# Designing an antibody Fv against isoleucine–tRNA ligase

Target, isoleucine–tRNA ligase from Nitrolancea hollandica (possibly a single domain): MLVEIKSRPGYSVAEDRDFIVALDLTITPELHLEGLARDFVRGVQDARKNAGLKIEDTITTVYQVTGEAAEAIERFSEYIKAETLSVDLRPGTPGDGMHVEQVKVGKYPVAIGIQVTGKPKETD

Starting Fv, with heavy (H:) and light (L:) chains each numbered sequentially: VH: EVKLEESGGGLVQPGGSMKLSCVASGFDLTITEMNWVRQSPEKGLEWVAEIMTLSDNGVTYYAESVKGRFTISSDKSKRSVYLQMNNLRAEDTGIYFCSLYLDFFVYWGQGTLVTVSS VL: QAVVTQESALTTSPGETVTLTCRSSTGAVTDYHYPNWVQEKPDHLFTGLIGGAGIRNPGVPARFSGSLIGDKAALTITGAQTDDEAIYFCALYIGDRYVFGGGTKLTVL

Here is the predicted structure of the unmutated complex.
């Protein structure tokens, strides 16, 4: 995040100045983090299809990720839950019994585990 | 300290096979991406293959020039990534590096020379 | 087919500031391309400088900085030293893979 030097109004710089530049860059565009969140939604939706889930199935979603992709998922968590029908969305290592996939969110490798939480009533 | 060590290069005839290894150390277990990149006088640096190292059978990606001939794999318990190269061609000659993107950092090994010549 | 383009060669002097650029044939270089930079010294010795987001690898001197300038990625060396003479490659993340530039040979005289 050291692409440009920019300090926030009123912020006091008493230590490592490269860190301050990184903070300014992470304030930037909501659009970048939103794009990462949309990539994650696509990954979970694909995992739902690959696992054979029905459109109405609700899931628990566990994800393992590093870097700014983790920030994007956290900040847009309500959007992600709504778009993927995740009743629970949390960081962690996907466990046994989950359908697990590895995907890219932006450039970041992400492990996604999903598990159906309960079926709406019925039937095929 | 992150360290990457390649091995397995050498001289091979066209149509032959060779397996490269990369041993990684010095970082905590995380989900990462490990790559093979090769350098030749004609093409400079060329990305070859990638594996996501979540498991021993992680998702893989290949450059079109090597698809169907090269296979990247990993053994998480040995902290190793491999490149099986089959049906080698003269244009595969080069120095092969493994590389690692870890968070915001990039690391390269010392490289191993592969020469494909009759 | 994306092509990443760098200056083939640049010359500077000790103490000067020099900027190397990295352009994509696909359009403007942005944060979504995750520009990264590696230094090659003789005998194929590659050292990672910046792996993404403009953040230096541990141990890389502060005189190296990465940025976006206009439509390009840039590596700036502020106060070049004679041992900075090397070949510098950029790579951009395009189409789910890293695409490397041809490298810039930097001479410090």
């Amino acid at each position: 995040m050291l692409v440009e030097i920019k300090s926030r109004p009123g912020y006091s710089v008493a230590e490592d100045r490269d860190f301050i530049v990184a903070l300014d860059l992470t304030i930037t565009p909501e659009l970048h983090l939103e794009g990462l969140a949309r990539d994650f939604v696509r990954g979970v939706q694909d995992a739902r299809k690959n696992a054979g889930l029905k459109i109405e199935d609700t899931i628990t979603t566990v994800y393992q990720v590093t870097g700014e992709a983790a920030e994007a998922i956290e900040r847009f968590s309500e959007y992600i839950k709504a778009e993927t029908l995740s009743v629970d969305l949390r960081p962690g290592t996907p466990g046994d019994g989950m359908h697990v996939e590895q995907v890219k969110v932006g450039k970041y490798p992400v492990a996604i585990g999903i598990q159906v939480t309960g079926k709406p009533k019925e039937t095929d | 300290e992150v360290k990457l060590e390649e091995s397995g290069g050498g001289l091979v005839q066209p149509g032959g096979s060779m397996k490269l290894s990369c041993v990684a150390s010095g970082f905590d277990l995380t989900i990462t991406e490990m790559n093979w990149v090769r350098q030749s006088p004609e093409k400079g640096l060329e990305w070859v293959a990638e594996i996501m190292t979540l498991s021993d059978n992680g998702v893989t990606y290949y450059a079109e020039s090597v698809k169907g001939r090269f296979t990247i794999s990993s053994d998480k318990s040995k902290r190793s990534v491999y490149l099986q190269m089959n049906n080698l061609r003269a244009e595969d000659t080069g120095i092969y590096f493994c590389s690692l993107y870890l968070d915001f950092f990039v690391y390269w090994g010392q490289g191993t020379l592969v020469t494909v010549s009759s | 087919q994306a092509v990443v383009t760098q200056e083939s060669a640049l010359t500077t002097s000790p103490g000067e500031t020099v900027t190397l650029t990295c352009r994509s044939s696909t359009g403007a270089v942005t944060d979504y391309h995750y520009p990264n930079w590696v230094q090659e010294k003789p005998d194929h010795l590659f050292t990672g400088l910046i792996g993404g987001a403009g953040i230096r690898n541990p141990g890389v001197p502060a005189r190296f900085s990465g940025s976006l300038i206009g439509d390009k990625a840039a590596l700036t060396i502020t106060g070049a030293q004679t041992d900075d003479e090397a070949i510098y490659f950029c790579a951009l993340y395009i189409g789910d893979r890293y695409v490397f530039g041809g490298g810039t040979k930097l001479t410090v005289l």

All structures and changes in binding were predicted, not measured.

## 1. CDR-H2 and CDR-L3

The first candidate combined H:Ser55Pro, H:Val59Ile and L:Tyr93Ser, and was predicted to be strongly deleterious relative to the start. It could not be placed reliably on the target. Both heavy-chain residues had only grazed target Gln102, whereas L:Tyr93 had hydrogen-bonded to Lys104 and packed against Lys107. Serine's short reach was a plausible cause, though not an isolated one.

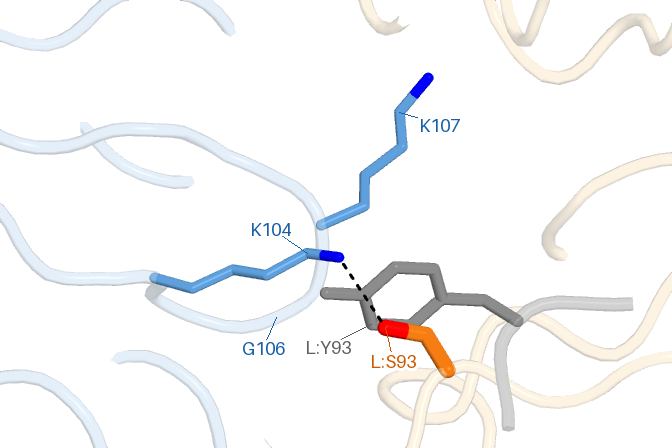
L:Tyr93Ser with target Lys104 and Lys107, showing the old side chain in gray, the new in orange and the target's residues in blue. These views use one predicted model apiece and draw its polar contacts as dashes; only those that persist from model to model count as bonds in the text.

## 2. CDR-H2, CDR-H3 and CDR-L1

Together, H:Met52Trp, H:Tyr101Phe and L:Asp31Tyr were predicted to boost binding greatly, and became the running best. H:Met52 had lain against target residues Gln102 to Lys104 and Pro109; in a shifted pose, tryptophan covered Thr66, Lys107, Tyr108 and Pro109. L:Asp31 had barely reached target His32, but tyrosine packed against Thr28, Pro29 and His32. H:Phe101, like its predecessor, only brushed Lys107. The broader aromatic surfaces probably outweighed the loss of H:Glu50's salt bridge to Lys104.

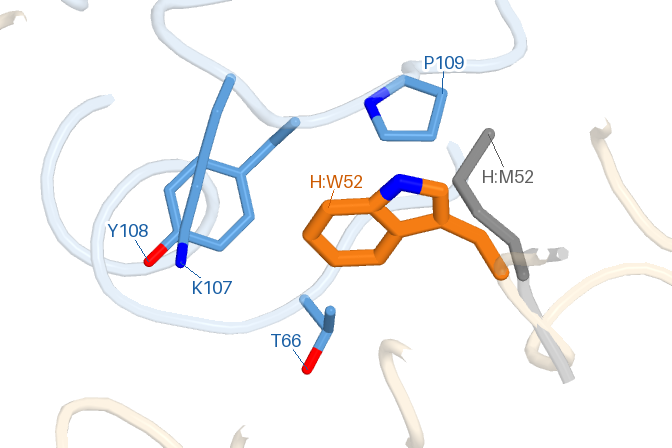
H:Met52Trp with target Thr66, Lys107, Tyr108 and Pro109, the old binder laid onto the new pose.

## 3. CDR-H3 and CDR-L2

H:Asp103Thr, H:Phe105Tyr and L:Arg56Gly made a candidate far inferior to the running best by the score. No dependable pose emerged. H:Asp103 had lightly touched target Gly67 and Lys107, and the other two had no stable contacts, so the interface offered little explanation.

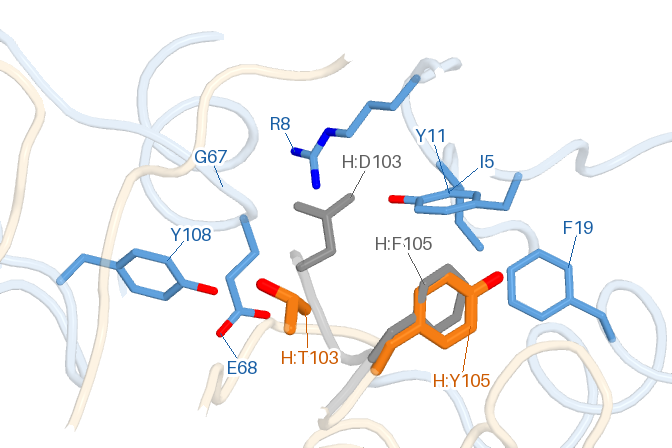
H:Asp103Thr and H:Phe105Tyr with target Gly67, Glu68 and Tyr108, the variant laid onto the earlier pose.

## 4. CDR-H2, CDR-H3 and CDR-L1

With H:Leu54Phe, H:Tyr107Leu and L:Tyr34Asp, the Fv was much less likely to bind, by the model. Its placement was uncertain. L:Tyr34 had hydrogen-bonded to target Glu68 and packed against Gly106, Lys107 and Tyr108. Aspartate would remove that ring and put a negative charge near a glutamate. Enlarging H:Leu54, which had rested on Gln64 and Val65, may also have mattered; H:Tyr107 had no lasting contact.

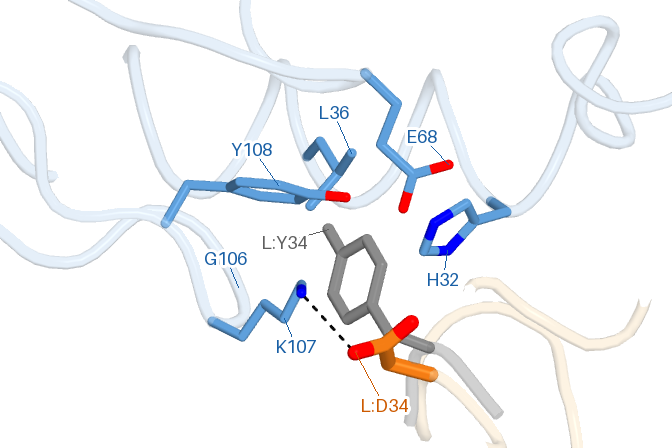
L:Tyr34Asp with target Glu68, Gly106, Lys107 and Tyr108.

## 5. CDR-H1, CDR-H3 and CDR-L3

The swaps H:Asp28Glu, H:Asp103Thr and L:Asp96Ile were expected to hurt badly. L:Asp96 had formed a salt bridge with target Lys104, and the uncharged isoleucine held no contact, making this the likeliest cost. H:Glu28 stayed clear of the target and H:Thr103 still grazed Lys107. As the pose moved, L:Tyr32 also lost its packing on Leu36 and Gly106.

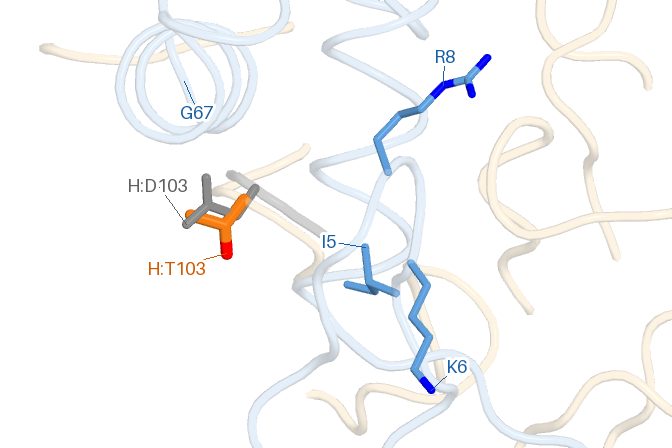
H:Asp103Thr with target Lys6, Arg8 and Gly67.

## 6. CDR-H2, CDR-L1 and CDR-L3

H:Leu54Met, L:Tyr32Lys and L:Tyr93Met were predicted to diminish binding sharply. The model settled on no clear pose. L:Tyr32 had packed against target His32, Leu36 and Gly106 and hydrogen-bonded to Asp39, and H:Leu54 had lain on Gln64 and Val65. Methionine could not replicate L:Tyr93's hydroxyl bond to Lys104, echoing candidate 1, but any of the swaps could have contributed.

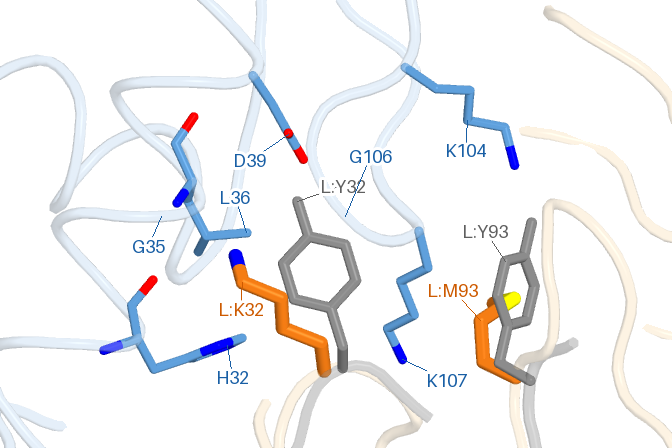
L:Tyr32Lys and L:Tyr93Met with target His32, Asp39, Lys104 and Lys107, the variant laid onto the earlier pose.

## 7. CDR-H1, CDR-H3 and CDR-L2

The candidate carrying H:Gly26Arg, H:Leu102Asn and L:Ile55Val was inferior by the score. L:Ile55 had packed against target Ile27, a contact the shorter valine lacked, and L:Tyr31 slid from Pro29 toward Ile27. Neither heavy-chain position engaged the target before or after, so these modest changes left the cause unclear.

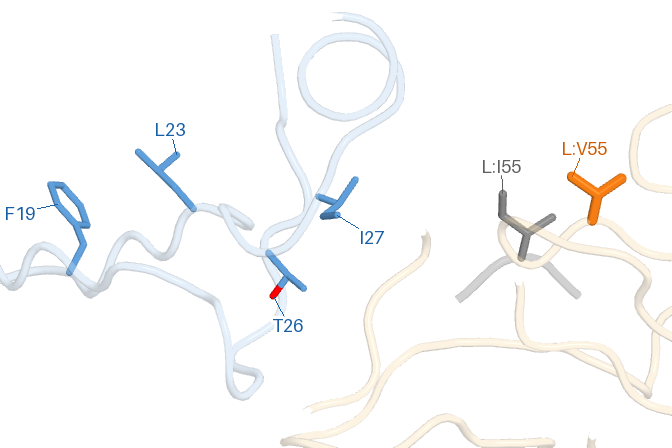
L:Ile55Val with target Leu23, Thr26 and Ile27.

## 8. CDR-H1, CDR-H3 and CDR-L1

H:Ile31Arg, H:Phe104Met and L:Tyr31Trp were predicted to be deleterious. L:Trp31 kept target Pro29 and His32 but lost Thr28, so the larger ring brought no extra coverage. H:Arg31 exchanged isoleucine's packing on Thr66 for a hydrogen bond to the Val65 backbone, while H:Met104 still lay against Glu68. Reduced packing may have outweighed the new bond.

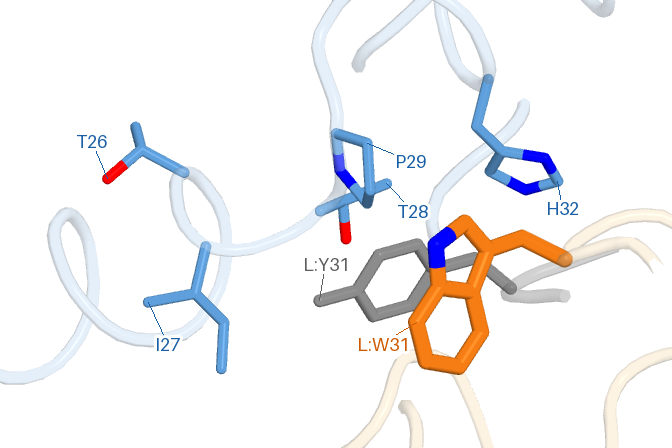
L:Tyr31Trp with target Thr28, Pro29 and His32.

## 9. CDR-H3, CDR-L1 and CDR-L2

H:Phe104Tyr, L:Tyr32Asp and L:Gly54Ile were predicted to be neutral, and were not kept. H:Tyr104 added a hydrogen bond to target Glu68 while retaining its packing. L:Asp32 gave up all the tyrosine's contacts for a hydrogen bond to His32, and L:Ile54 stayed off the target. Either gains offset losses, or L:Tyr32 mattered less than its contacts suggested.

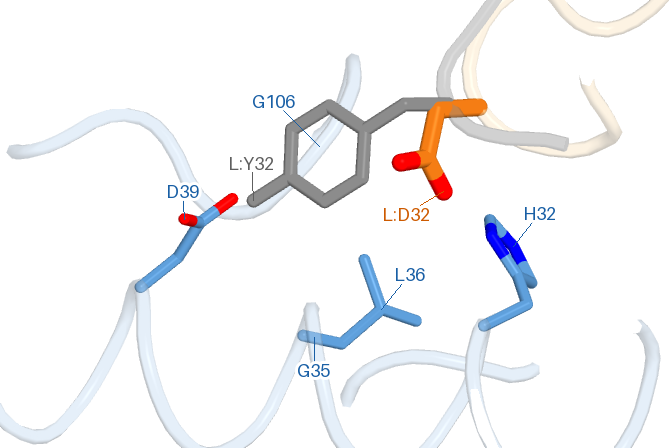
L:Tyr32Asp with target His32, Leu36 and Asp39.

## 10. CDR-H1 and CDR-H3

H:Gly26Ala, H:Phe27Ile and H:Tyr107Gly left the Fv far less likely to bind, by the model. None of these positions contacted the target steadily, yet the pose changed. H:Phe104 left target Glu68 and H:Asp103 approached that like charge, although H:Phe101 gained a backbone hydrogen bond to Lys107. The removed rings may have supported the loops from behind.

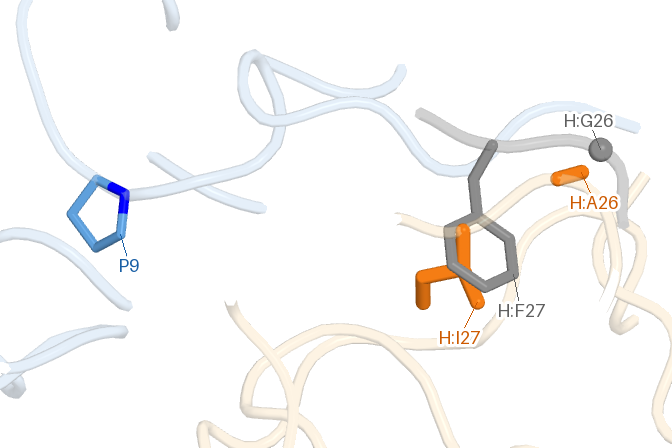
H:Gly26Ala and H:Phe27Ile with target Pro9.

## 11. CDR-H3, CDR-L1 and CDR-L2

The combination of H:Asp103Gly, L:Tyr32His and L:Ile55Leu was expected to hurt. L:His32 packed against and hydrogen-bonded to target His32, but no longer reached Leu36, Asp39 or Gly106. L:Leu55 met Gly67 instead of Ile27, and H:Gly103 remained marginal. Glycine may have loosened CDR-H3, and L:Tyr34's lost packing on Glu68 could also have counted.

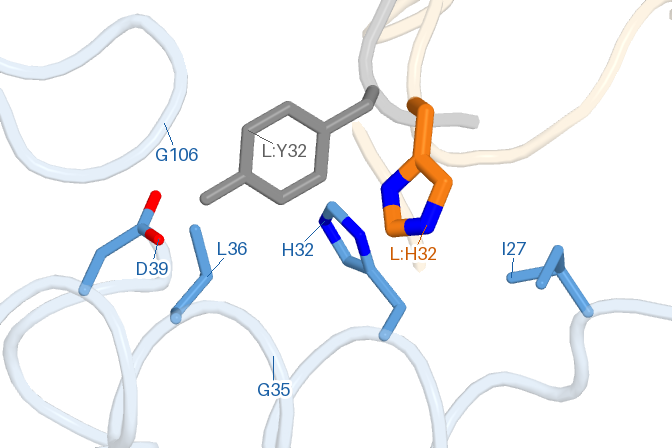
L:Tyr32His with target His32, Leu36, Asp39 and Gly106.

## 12. CDR-H1, CDR-H2 and CDR-L1

H:Glu33Tyr, H:Val59Arg and L:Tyr32His were predicted to be highly deleterious. No trustworthy complex was obtained. H:Glu33 had formed a salt bridge with target Lys107, which tyrosine could not replace. Arginine brought bulk and positive charge to a lysine-bearing face, where H:Val59 had packed against Gln102 and Pro109. Candidate 11 had held a pose with L:His32, which cast suspicion on the heavy-chain swaps.

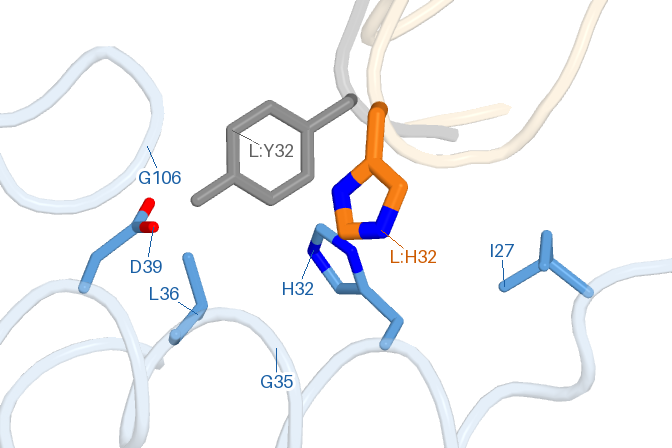
L:Tyr32His with target Ile27, His32, Leu36 and Asp39.

## 13. CDR-H2, CDR-L1 and CDR-L2

H:Ser55Pro, L:Tyr32Gly and L:Ile55Lys gave a candidate superior by the score, which became the running best. H:Ser55 had only skimmed target Gln64; in the shifted pose, proline's nonpolar ring packed along the Pro109–Val110–Ala111 strand. Neighbouring H:Asp56 gained backbone and side-chain hydrogen bonds to Gln64. L:Gly32 barely met His32, and L:Lys55 left Ile27, which L:Tyr31 picked up.

The CDR-H2 gains probably outweighed these losses. The same proline had appeared in candidate 1, so that setback may have reflected its companion swaps or the earlier pose.

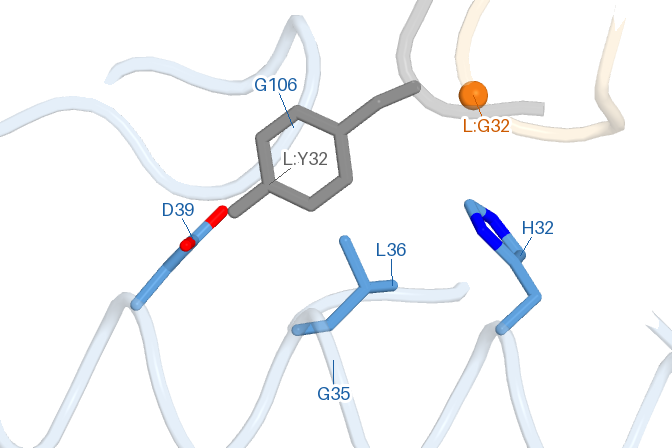
L:Tyr32Gly with target His32, Leu36, Asp39 and Gly106.

## 14. CDR-H1, CDR-H2 and CDR-H3

H:Ile31Leu, H:Asp56Pro and H:Leu102Ser were predicted to diminish binding greatly against the new running best. Proline, lacking both a backbone NH and a polar side chain, lost H:Asp56's bonds to target Gln64, and H:Pro55 came off its strand. H:Leu31 gained contacts with Gln64 and Thr66, while H:Ser102 just reached Lys107. H:Asp103 bonded to Glu68's backbone but neared its negative charge. Disruption of CDR-H2 seemed the likeliest cause.

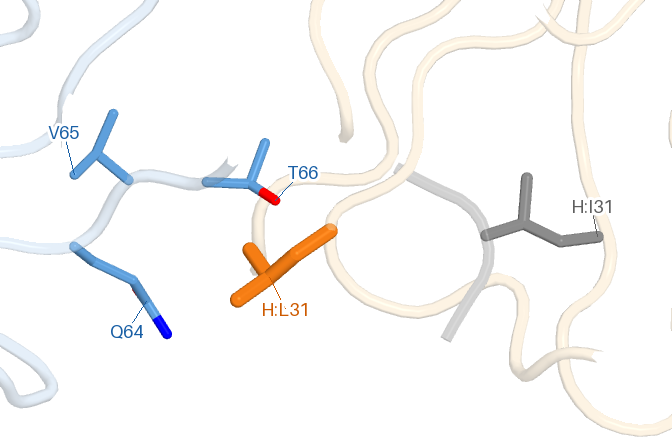
H:Ile31Leu with target Gln64, Val65 and Thr66, the old binder laid onto the new pose.

## The design and its target

Candidate 13 was the overall best, carrying H:Met52Trp, H:Ser55Pro, H:Tyr101Phe, L:Asp31Tyr, L:Tyr32Gly and L:Ile55Lys. It was predicted to bind far better than the start, with moderate confidence in its interface.

Final sequence: VH: EVKLEESGGGLVQPGGSMKLSCVASGFDLTITEMNWVRQSPEKGLEWVAEIWTLPDNGVTYYAESVKGRFTISSDKSKRSVYLQMNNLRAEDTGIYFCSLFLDFFVYWGQGTLVTVSS VL: QAVVTQESALTTSPGETVTLTCRSSTGAVTYGHYPNWVQEKPDHLFTGLIGGAGKRNPGVPARFSGSLIGDKAALTITGAQTDDEAIYFCALYIGDRYVFGGGTKLTVL

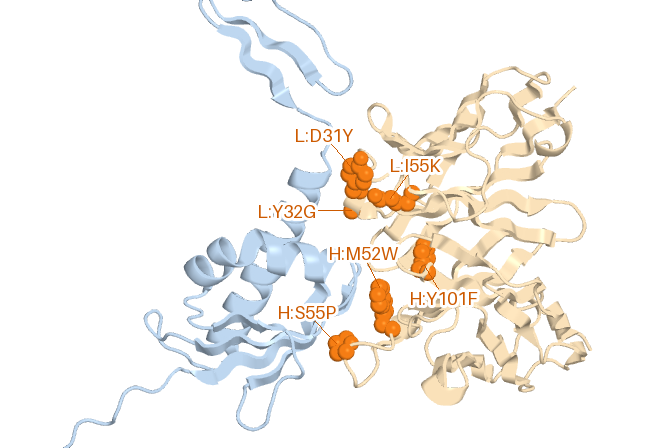
The whole final complex, with the target pale blue, the binder pale orange and side chains that differ from the start as orange spheres.

Because swaps came in groups, each position's role remained an inference. The predictions favored acids and tyrosines around the target's lysines: H:Glu33 and L:Tyr98 at Lys107, L:Asp96 at Lys104, and L:Tyr93 at both. They favored aromatic packing from H:Trp52 over Thr66 and Lys107 to Pro109, from L:Tyr31 over Ile27 to Pro29 and His32, and from L:Tyr34 and H:Phe104 at Glu68. Compact nonpolar H:Pro55 and H:Val59 suited the strand at Pro109, with polar H:Asp56 bonding to Gln64. L:Tyr32 and L:Ile55 appeared dispensable.

The predictions argued against removing the lysines' partners, replacing L:Tyr34, putting proline at H:56, bringing acids near Glu68, or stripping out aromatics that may support the loops.